The target is a HicB family antitoxin from a toxin-antitoxin system.

Target sequence: MAVERKKILLRLDPAVHDALARWAADDLRSTNAQIEYLLRRALADAGRLPSGVSKQRRPGRPPKENPDE

Starting minibinder: SLPYRMRTYRIRRGGIDYDVTVEIEDDNLWITIAPIGTGAPAVILLFEISEEDTAESVVEMVREMEGLAEDLAEVAIAAVRKFYAQ

Folding the sequences together gives this model.
């Protein structure tokens, strides 16, 4: 059997999508990276994020205001 | 893994304008379809991809997506073809 590749379809209220896009831009992320970060955080807060799937990202790190001193 | 790339296209179909963003990140292809001025939901498609994928393999993935309206599929396909243009 061929291995099935994951595919996902999401439908978002346009106001929610616009708000996510603005938030992502403020944090210097793509909208898609922001969505994944928020979903991972919600899963972790609910105790539904398996520890083996945690990414090595630092999504709570503030955007760099001075990337180099 | 595939290099990061992102492009946004304005595509008109059936009297509606769409902003369509195609983004490759970490061997994932994101297609975001945002209808303009209709109040309809934004639609996000996410596919696993690799270096073996082409415009036509991605087009086939879009056409096979369950639950995707035909008009949205055609809009996504137009953006995919522009993204992979030769």
């Amino acid at each position: 059997m061929a291995v099935e590749r994951k595919k996902i379809l999401l439908r978002l209220d346009p106001a929610v999508h616009d708000a996510l896009a603005r938030w992502a831009a403020d944090d210097l992320r793509s909208t898609n990276a922001q969505i994944e970060y928020l979903l991972r955080r919600a899963l972790a807060d609910a105790g539904r994020l398996p520890s083996g799937v945690s990414k090595q990202r630092r999504p709570g790190r503030p955007p760099k205001e001075n990337p180099d001193e | 893994s595939l290099p990061y790339r992102m492009r946004t296209y304005r595509i008109r179909r059936g009297g509606i304008d769409y902003d369509v963003t195609v983004e490759i990140e970490d061997d994932n292809l994101w297609i975001t379809i945002a209808p303009i001025g209709t109040g309809a939901p934004a639609v996000i498609l996410l596919f696993e991809i690799s270096e073996e994928d082409t415009a036509e393999s991605v087009v086939e993935m879009v056409r096979e997506m369950e639950g995707l309206a035909e008009d949205l599929a055609e809009v996504a396909i137009a953006a995919v073809r522009k993204f992979y243009a030769q």

All structures and binding outcomes here are computational predictions, not experimental measurements.

## Trial 1: Trp30Tyr and Ala40Phe

Binder Trp30 rests against target Asn32, and binder Ala40 grazes target Pro14. What happens with Trp30Tyr and Ala40Phe together?

Predicted binding hardly changes, so the starting design remains the incumbent, the best so far. Each new ring keeps its predecessor's contact, apparently adding little.

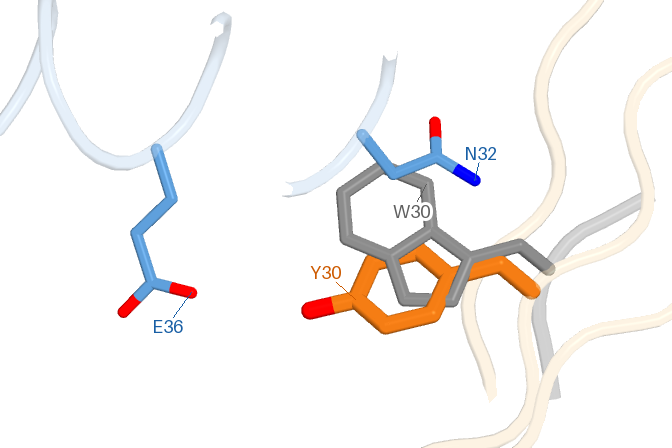
Trp30Tyr, with the old side chain in gray, the new one in orange, and target Asn32 and Glu36 in blue. Dashes in these pictures mark polar contacts in a single prediction; the description keeps to bonds found in a majority of the models.

## Trial 2: Ser50Phe

What does Ser50Phe do in a binder loop where serine just reaches target Arg5?

The prediction is about level, and the incumbent stays. Phe50 and binder Met61 now lie against that arginine, but binder Glu48 loses its packing there, so the changes may cancel.

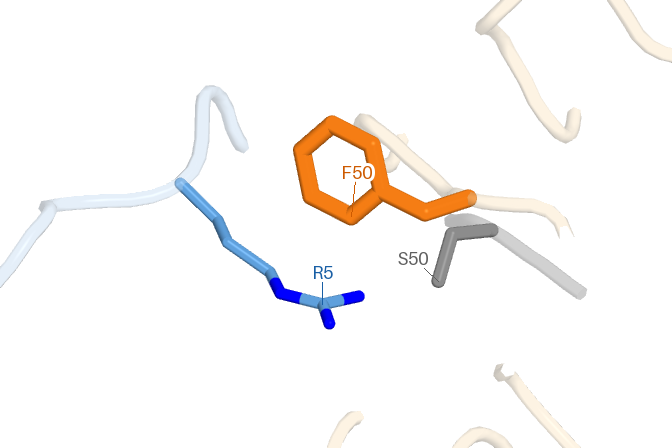
Ser50Phe beside target Arg5.

## Trial 3: Leu72Glu

Leu72, in the binder's second helix, has no steady target contact. Does Leu72Glu make a difference?

It is predicted to improve binding and is carried forward. Glu72 forms a salt bridge with target Arg11, and binder Val43 settles against the same residue. The likely benefit is a negative charge placed within reach of a positive one.

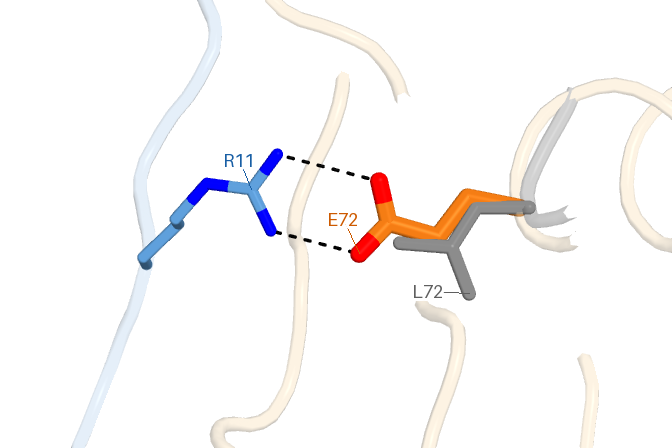
Leu72Glu and target Arg11, with the old binder laid onto the new pose.

## Trial 4: Ile49Tyr

How does Ile49Tyr fare, replacing a binder loop residue that only skims target Arg5?

By the model, the variant is about as likely to bind as the incumbent, and it is dropped. Tyrosine also only skims the arginine. Binder Glu48 adds a backbone hydrogen bond to that residue and binder Met61 leans against it, without evident benefit.

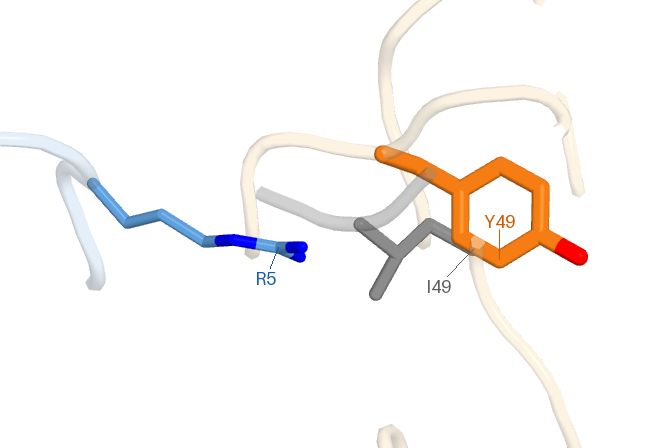
Ile49Tyr near target Arg5.

## Trial 5: Glu25Ala and Val62Ile

Binder Glu25 sits near the like charge of target Glu36, while binder Val62 has no lasting target contact. What comes of Glu25Ala with Val62Ile?

The modelled interaction is essentially unchanged, and neither is kept. Neither new residue engages the target steadily, which suggests that simply removing the like charge is not enough.

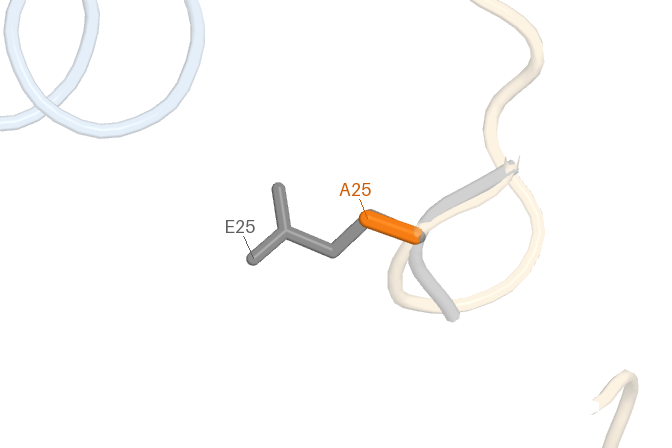
Glu25Ala, with the old binder laid onto the new pose and no target residue close enough to draw.

## Trial 6: Tyr4Ile

Does Tyr4Ile matter, given that this binder loop tyrosine lies against target Pro63?

It has little effect on predicted binding, and Tyr4 stays. Isoleucine makes no steady target contact, so the ring's contact was probably contributing little.

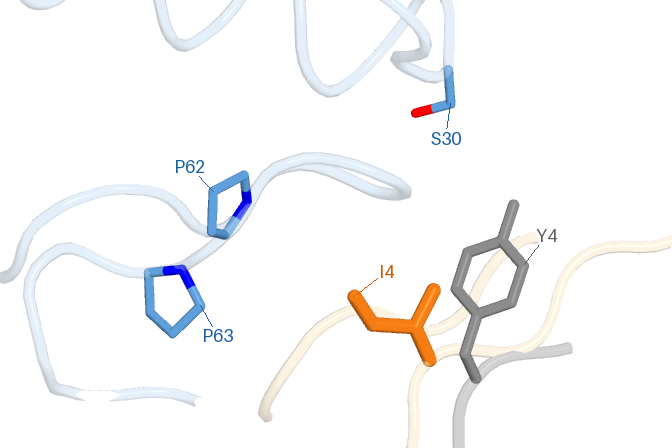
Tyr4Ile with target Ser30, Pro62 and Pro63.

## Trial 7: Thr32Asn

Thr32, on the binder's third strand, lightly brushes target His17 and Asn32. What does Thr32Asn bring?

The modelled interaction gets much stronger, making this the incumbent. The binder's new Asn32 hydrogen-bonds to the target's Asn32. An amide carries its donor and acceptor farther out than threonine's hydroxyl, which plausibly lets it reach this polar partner.

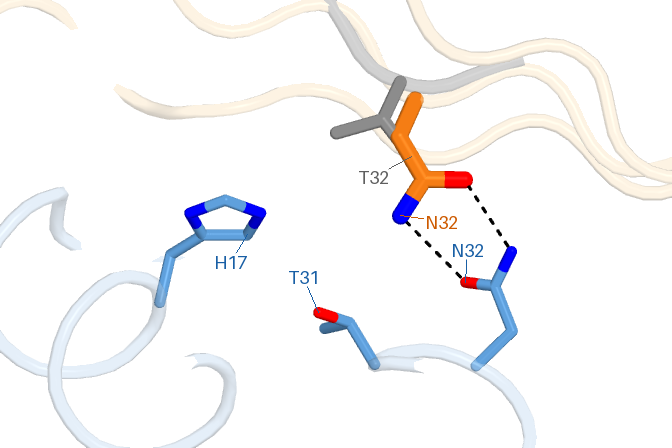
Thr32Asn facing target His17, Thr31 and Asn32.

## Trial 8: Met6Gln and Glu23Asp

Binder Met6 grazes target Ser30, and binder Glu23 hydrogen-bonds to target Ser30 and Asn32. How do Met6Gln and Glu23Asp perform together?

The pair comes out far behind in the prediction and is discarded. Gln6 keeps the faint contact, while Asp23 holds target Asn32 but loses Ser30. Aspartate's shorter reach is the likely cause, though this trial cannot separate the substitutions.

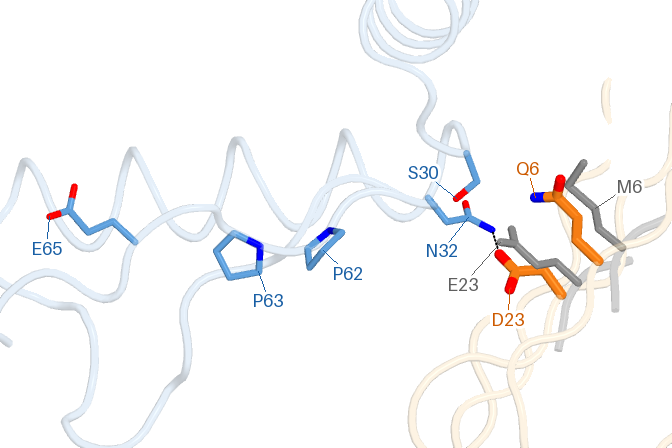
Glu23Asp and Met6Gln with target Ser30, Asn32, Pro62, Pro63 and Glu65.

## Trial 9: Met61Trp

Met61, in the binder's first helix, makes glancing contact with target Arg5. What follows from Met61Trp?

The design is less likely to bind, by the model, so Met61 stays. Tryptophan presses against the arginine, while binder Glu48 trades its packing there for a backbone hydrogen bond. The bulky ring may crowd this area, but the contacts do not clearly explain the loss.

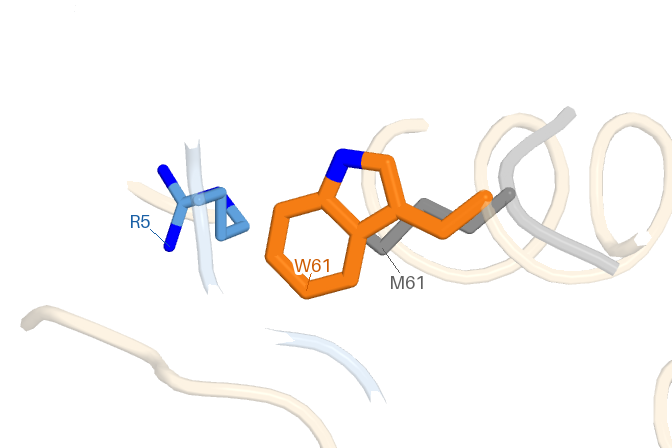
Met61Trp beside target Arg5.

## Trial 10: Glu25Leu and Ala69Glu

In the incumbent, binder Glu25 forms a salt bridge with target Arg57, and binder Ala69 just reaches target Arg11. Where do Glu25Leu and Ala69Glu lead?

Together they come out ahead in the prediction, and both are kept. Leu25 nestles against target Asn32 and Ala33, while Glu69 stays at the fringe of Arg11. Binder Trp30 now meets target Glu36 and binder Asn32 hydrogen-bonds to target His17, although binder Asp26 sits near Glu36's like charge. Leucine may supply packing that alanine could not, but its share of the gain is not isolated.

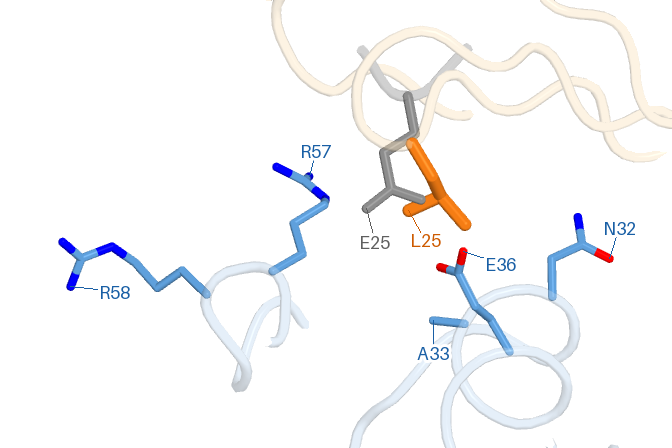
Glu25Leu among target Asn32, Ala33, Glu36, Arg57 and Arg58.

## Trial 11: Asn32Leu

Binder Asn32 lies against target His17 and hydrogen-bonds to it and to target Asn32. What is the effect of Asn32Leu?

The modelled interaction gets weaker, and the incumbent holds. Leucine touches target His17 and Thr31, but its side chain cannot hydrogen-bond. Since the two residues are similar in size, polar pairing seems to matter more here than filling space.

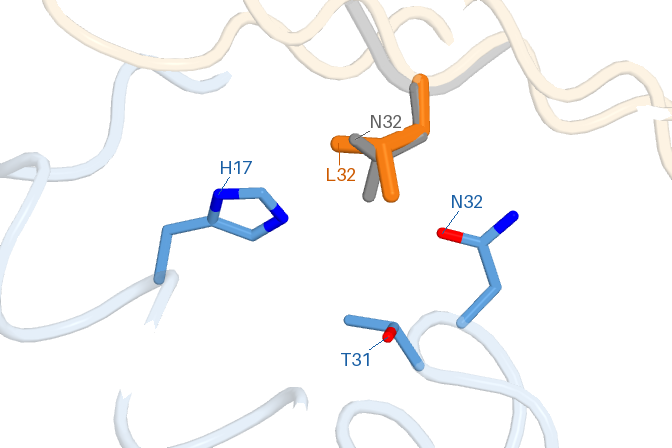
Asn32Leu facing target His17, Thr31 and Asn32.

## Trial 12: Ala42Pro and Leu45Val

On the binder's fourth strand, Ala42 shares a backbone hydrogen bond with target Leu12 and touches His17, while Leu45 rests on target Leu9. What do Ala42Pro and Leu45Val change?

Predicted binding stays about the same, and neither is adopted. Proline, lacking a backbone NH, keeps only the His17 contact, and valine merely brushes target Ile8 and Leu9. Binder Pro41 gains packing with target Pro14, but binder Trp30 and Asn32 lose target Glu36 and His17, respectively. The contacts do not explain why these losses cost so little.

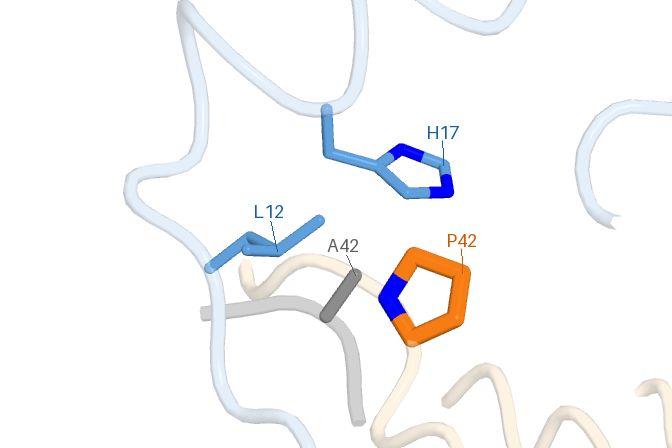
Ala42Pro with target Leu12 and His17.

## Trial 13: Leu25Asp and Leu45Phe

Binder Leu25 sits against target Asn32 and Ala33, and binder Leu45 against target Leu9. How does the design respond to Leu25Asp with Leu45Phe?

It becomes far less likely to bind, by the model, and both leucines stay. Asp25 gives up the packing and puts a negative charge near target Glu36, while Phe45 still meets Leu9. Among other shifts, binder Trp30 and Ile44 lose packing with target Glu36 and Leu10, and binder Arg7 gains a salt bridge to target Asp68. Lost packing and repulsion at position 25 are plausible causes, though phenylalanine may contribute.

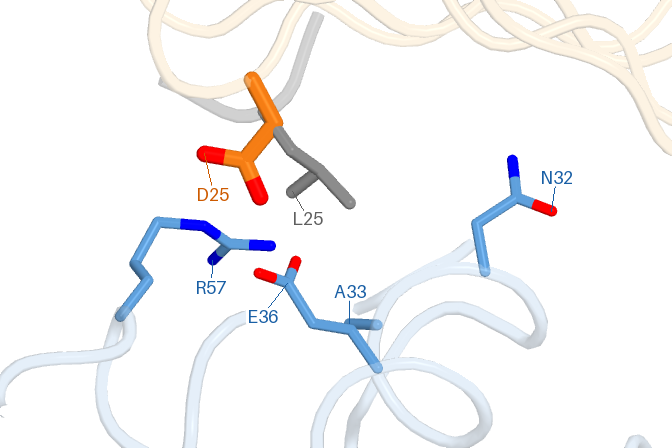
Leu25Asp among target Asn32, Ala33, Glu36 and Arg57.

## Trial 14: Ala42Tyr

What about Ala42Tyr, where the binder's alanine bonds to the backbone of target Leu12 and touches His17?

The prediction is roughly a tie, leaving the incumbent in place. Tyrosine keeps those contacts and adds target Pro14. That gain may be offset as binder Asn32 loses target His17 and binder Trp30 loses target Glu36.

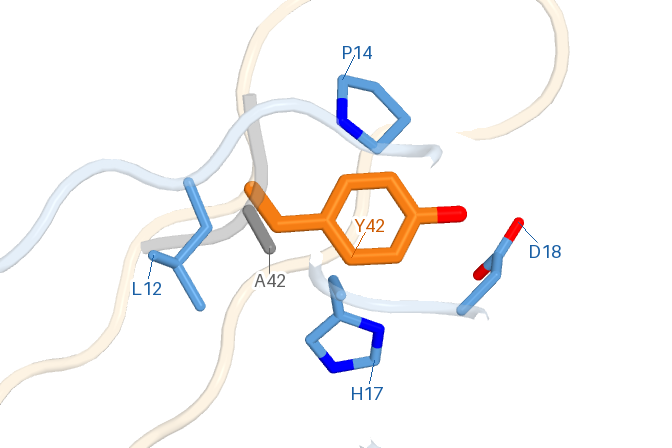
Ala42Tyr with target Leu12, Pro14, His17 and Asp18.

## Trial 15: Glu69Tyr

Binder Glu69 has only marginal contact with target Arg11. Does Glu69Tyr shift the balance?

The modelled interaction holds steady, so Glu69 remains. Tyrosine lies more fully against the arginine, yet the tie suggests that this loop position does not specifically need a negative charge.

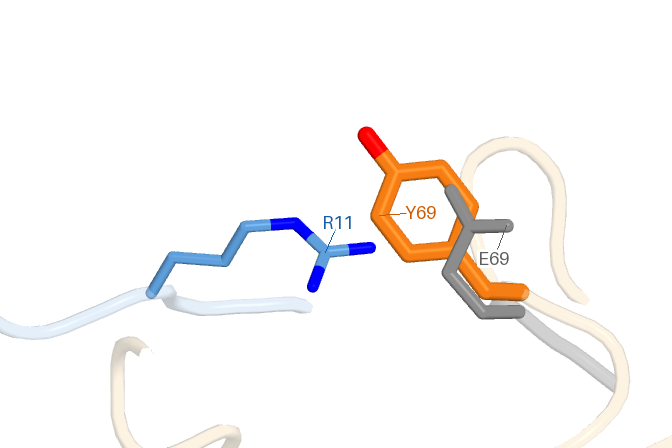
Glu69Tyr beside target Arg11.

## Trial 16: Tyr4Glu

In the incumbent, binder Tyr4 leans on target Arg61. What does Tyr4Glu do?

Binding is predicted to be much the same, and the substitution is set aside. Despite its opposite charge, glutamate forms no steady contact with the arginine or any other target residue. As with isoleucine, position 4 appears to matter little.

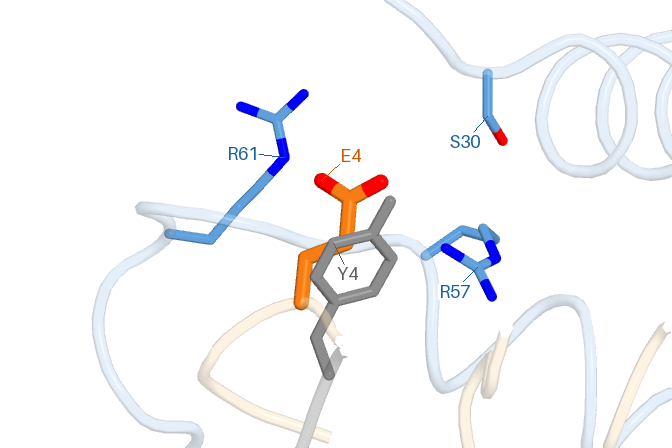
Tyr4Glu with target Ser30, Arg57 and Arg61.

## Trial 17: Glu23Thr

How does Glu23Thr fare alone, replacing the binder glutamate that hydrogen-bonds to target Ser30 and Asn32?

It is predicted to impair binding severely, and Glu23 stays. Threonine bonds only to target Asn32, and binder Leu25 loses its packing against that residue. Aspartate also missed Ser30, so glutamate's length is probably what lets it span these partners.

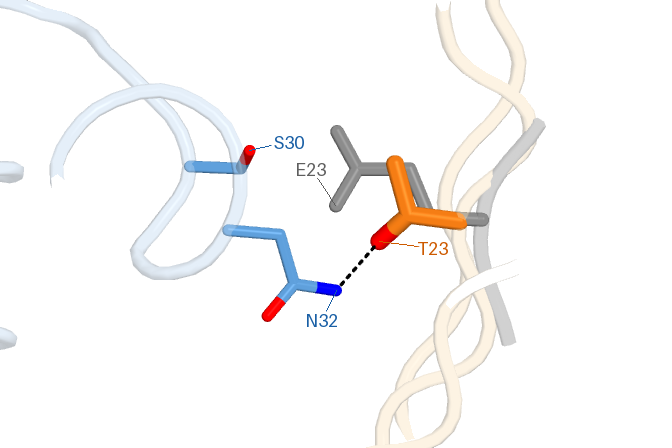
Glu23Thr facing target Ser30 and Asn32.

## Trial 18: Pro41Tyr and Leu46Ile

Binder Pro41 skims target Arg11, Leu12 and Pro14, while binder Leu46 lies against target Ile8 and pairs with its backbone. What results from Pro41Tyr with Leu46Ile?

This variant is more likely to bind, by the model, and becomes the incumbent. Tyr41 spreads across target Arg11, Leu12, Asp13 and Pro14, Ile46 preserves leucine's contacts, and binder Asp26 gains a salt bridge with target Arg57. The ring's broad coverage is a plausible explanation, but neither substitution is tested alone.

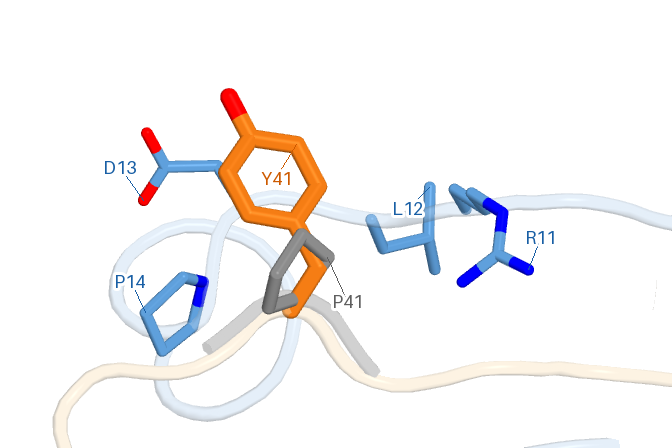
Pro41Tyr with target Arg11, Leu12, Asp13 and Pro14.

## Trial 19: Arg5His

The binder's own Arg5, on its first strand, makes faint contact with target Asp68. Does Arg5His alter anything?

The prediction scarcely moves, and the incumbent stands. Histidine has no steady target partner, suggesting that the arginine's contact was dispensable.

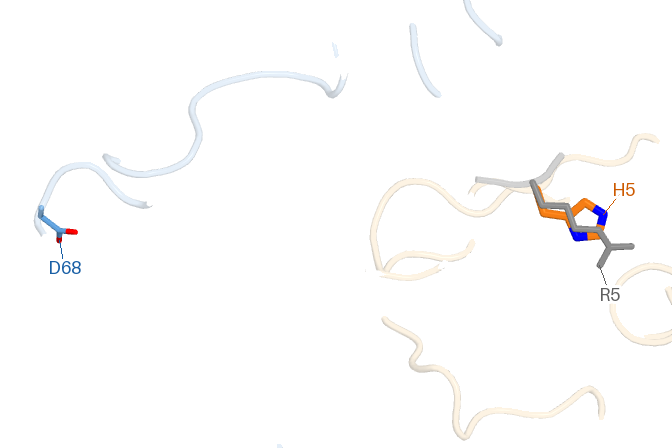
Binder Arg5His near target Asp68.

## What this target wants

The best design overall comes from trial 18 and is far ahead of the start in the prediction, with a confidently modelled interface. It carries Glu25Leu, Thr32Asn, Pro41Tyr, Leu46Ile, Ala69Glu and Leu72Glu.

Final sequence: SLPYRMRTYRIRRGGIDYDVTVEILDDNLWINIAPIGTGAYAVILIFEISEEDTAESVVEMVREMEGLEEDEAEVAIAAVRKFYAQ

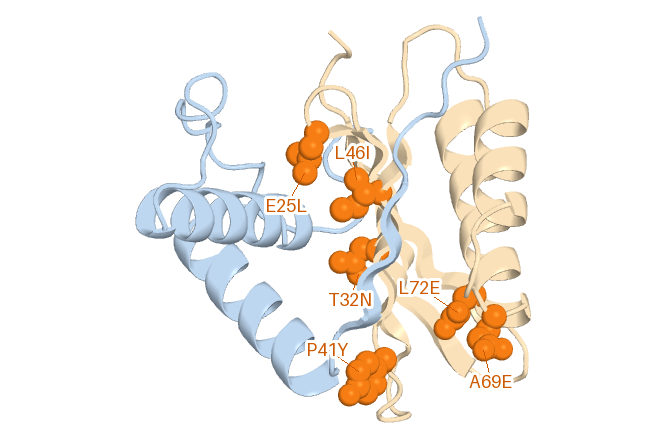
The final complex, with the target in pale blue, the binder in pale orange and side chains that differ from the start as orange spheres.

The predictions favor a binder that pairs strand to strand with the target. Binder positions 42, 44, 46 and 48 bond to the backbones of target Leu12, Leu10, Ile8 and Lys6, while the binder's hydrophobic Ile44, Leu45, Ile46, Met65 and Leu68 cover target Ile8, Leu9 and Leu12. Acidic side chains complement the flanking arginines: binder Asp53 meets target Arg5, and binder Glu72 meets target Arg11.

Around target Ser30 and Asn32, the clearest predicted preferences are glutamate at binder position 23 and asparagine at 32, both able to reach hydrogen-bond partners. A nonpolar leucine at 25 and an aromatic tyrosine at 41 also appear favorable, although each arrives with another substitution.

The predictions argue against shortening binder residue 23, putting leucine at 32 or tryptophan at 61, and probably against aspartate at 25. Extra aromatic contact at 42, 50 or 69 brings no predicted gain, so touching more of the target is not enough by itself.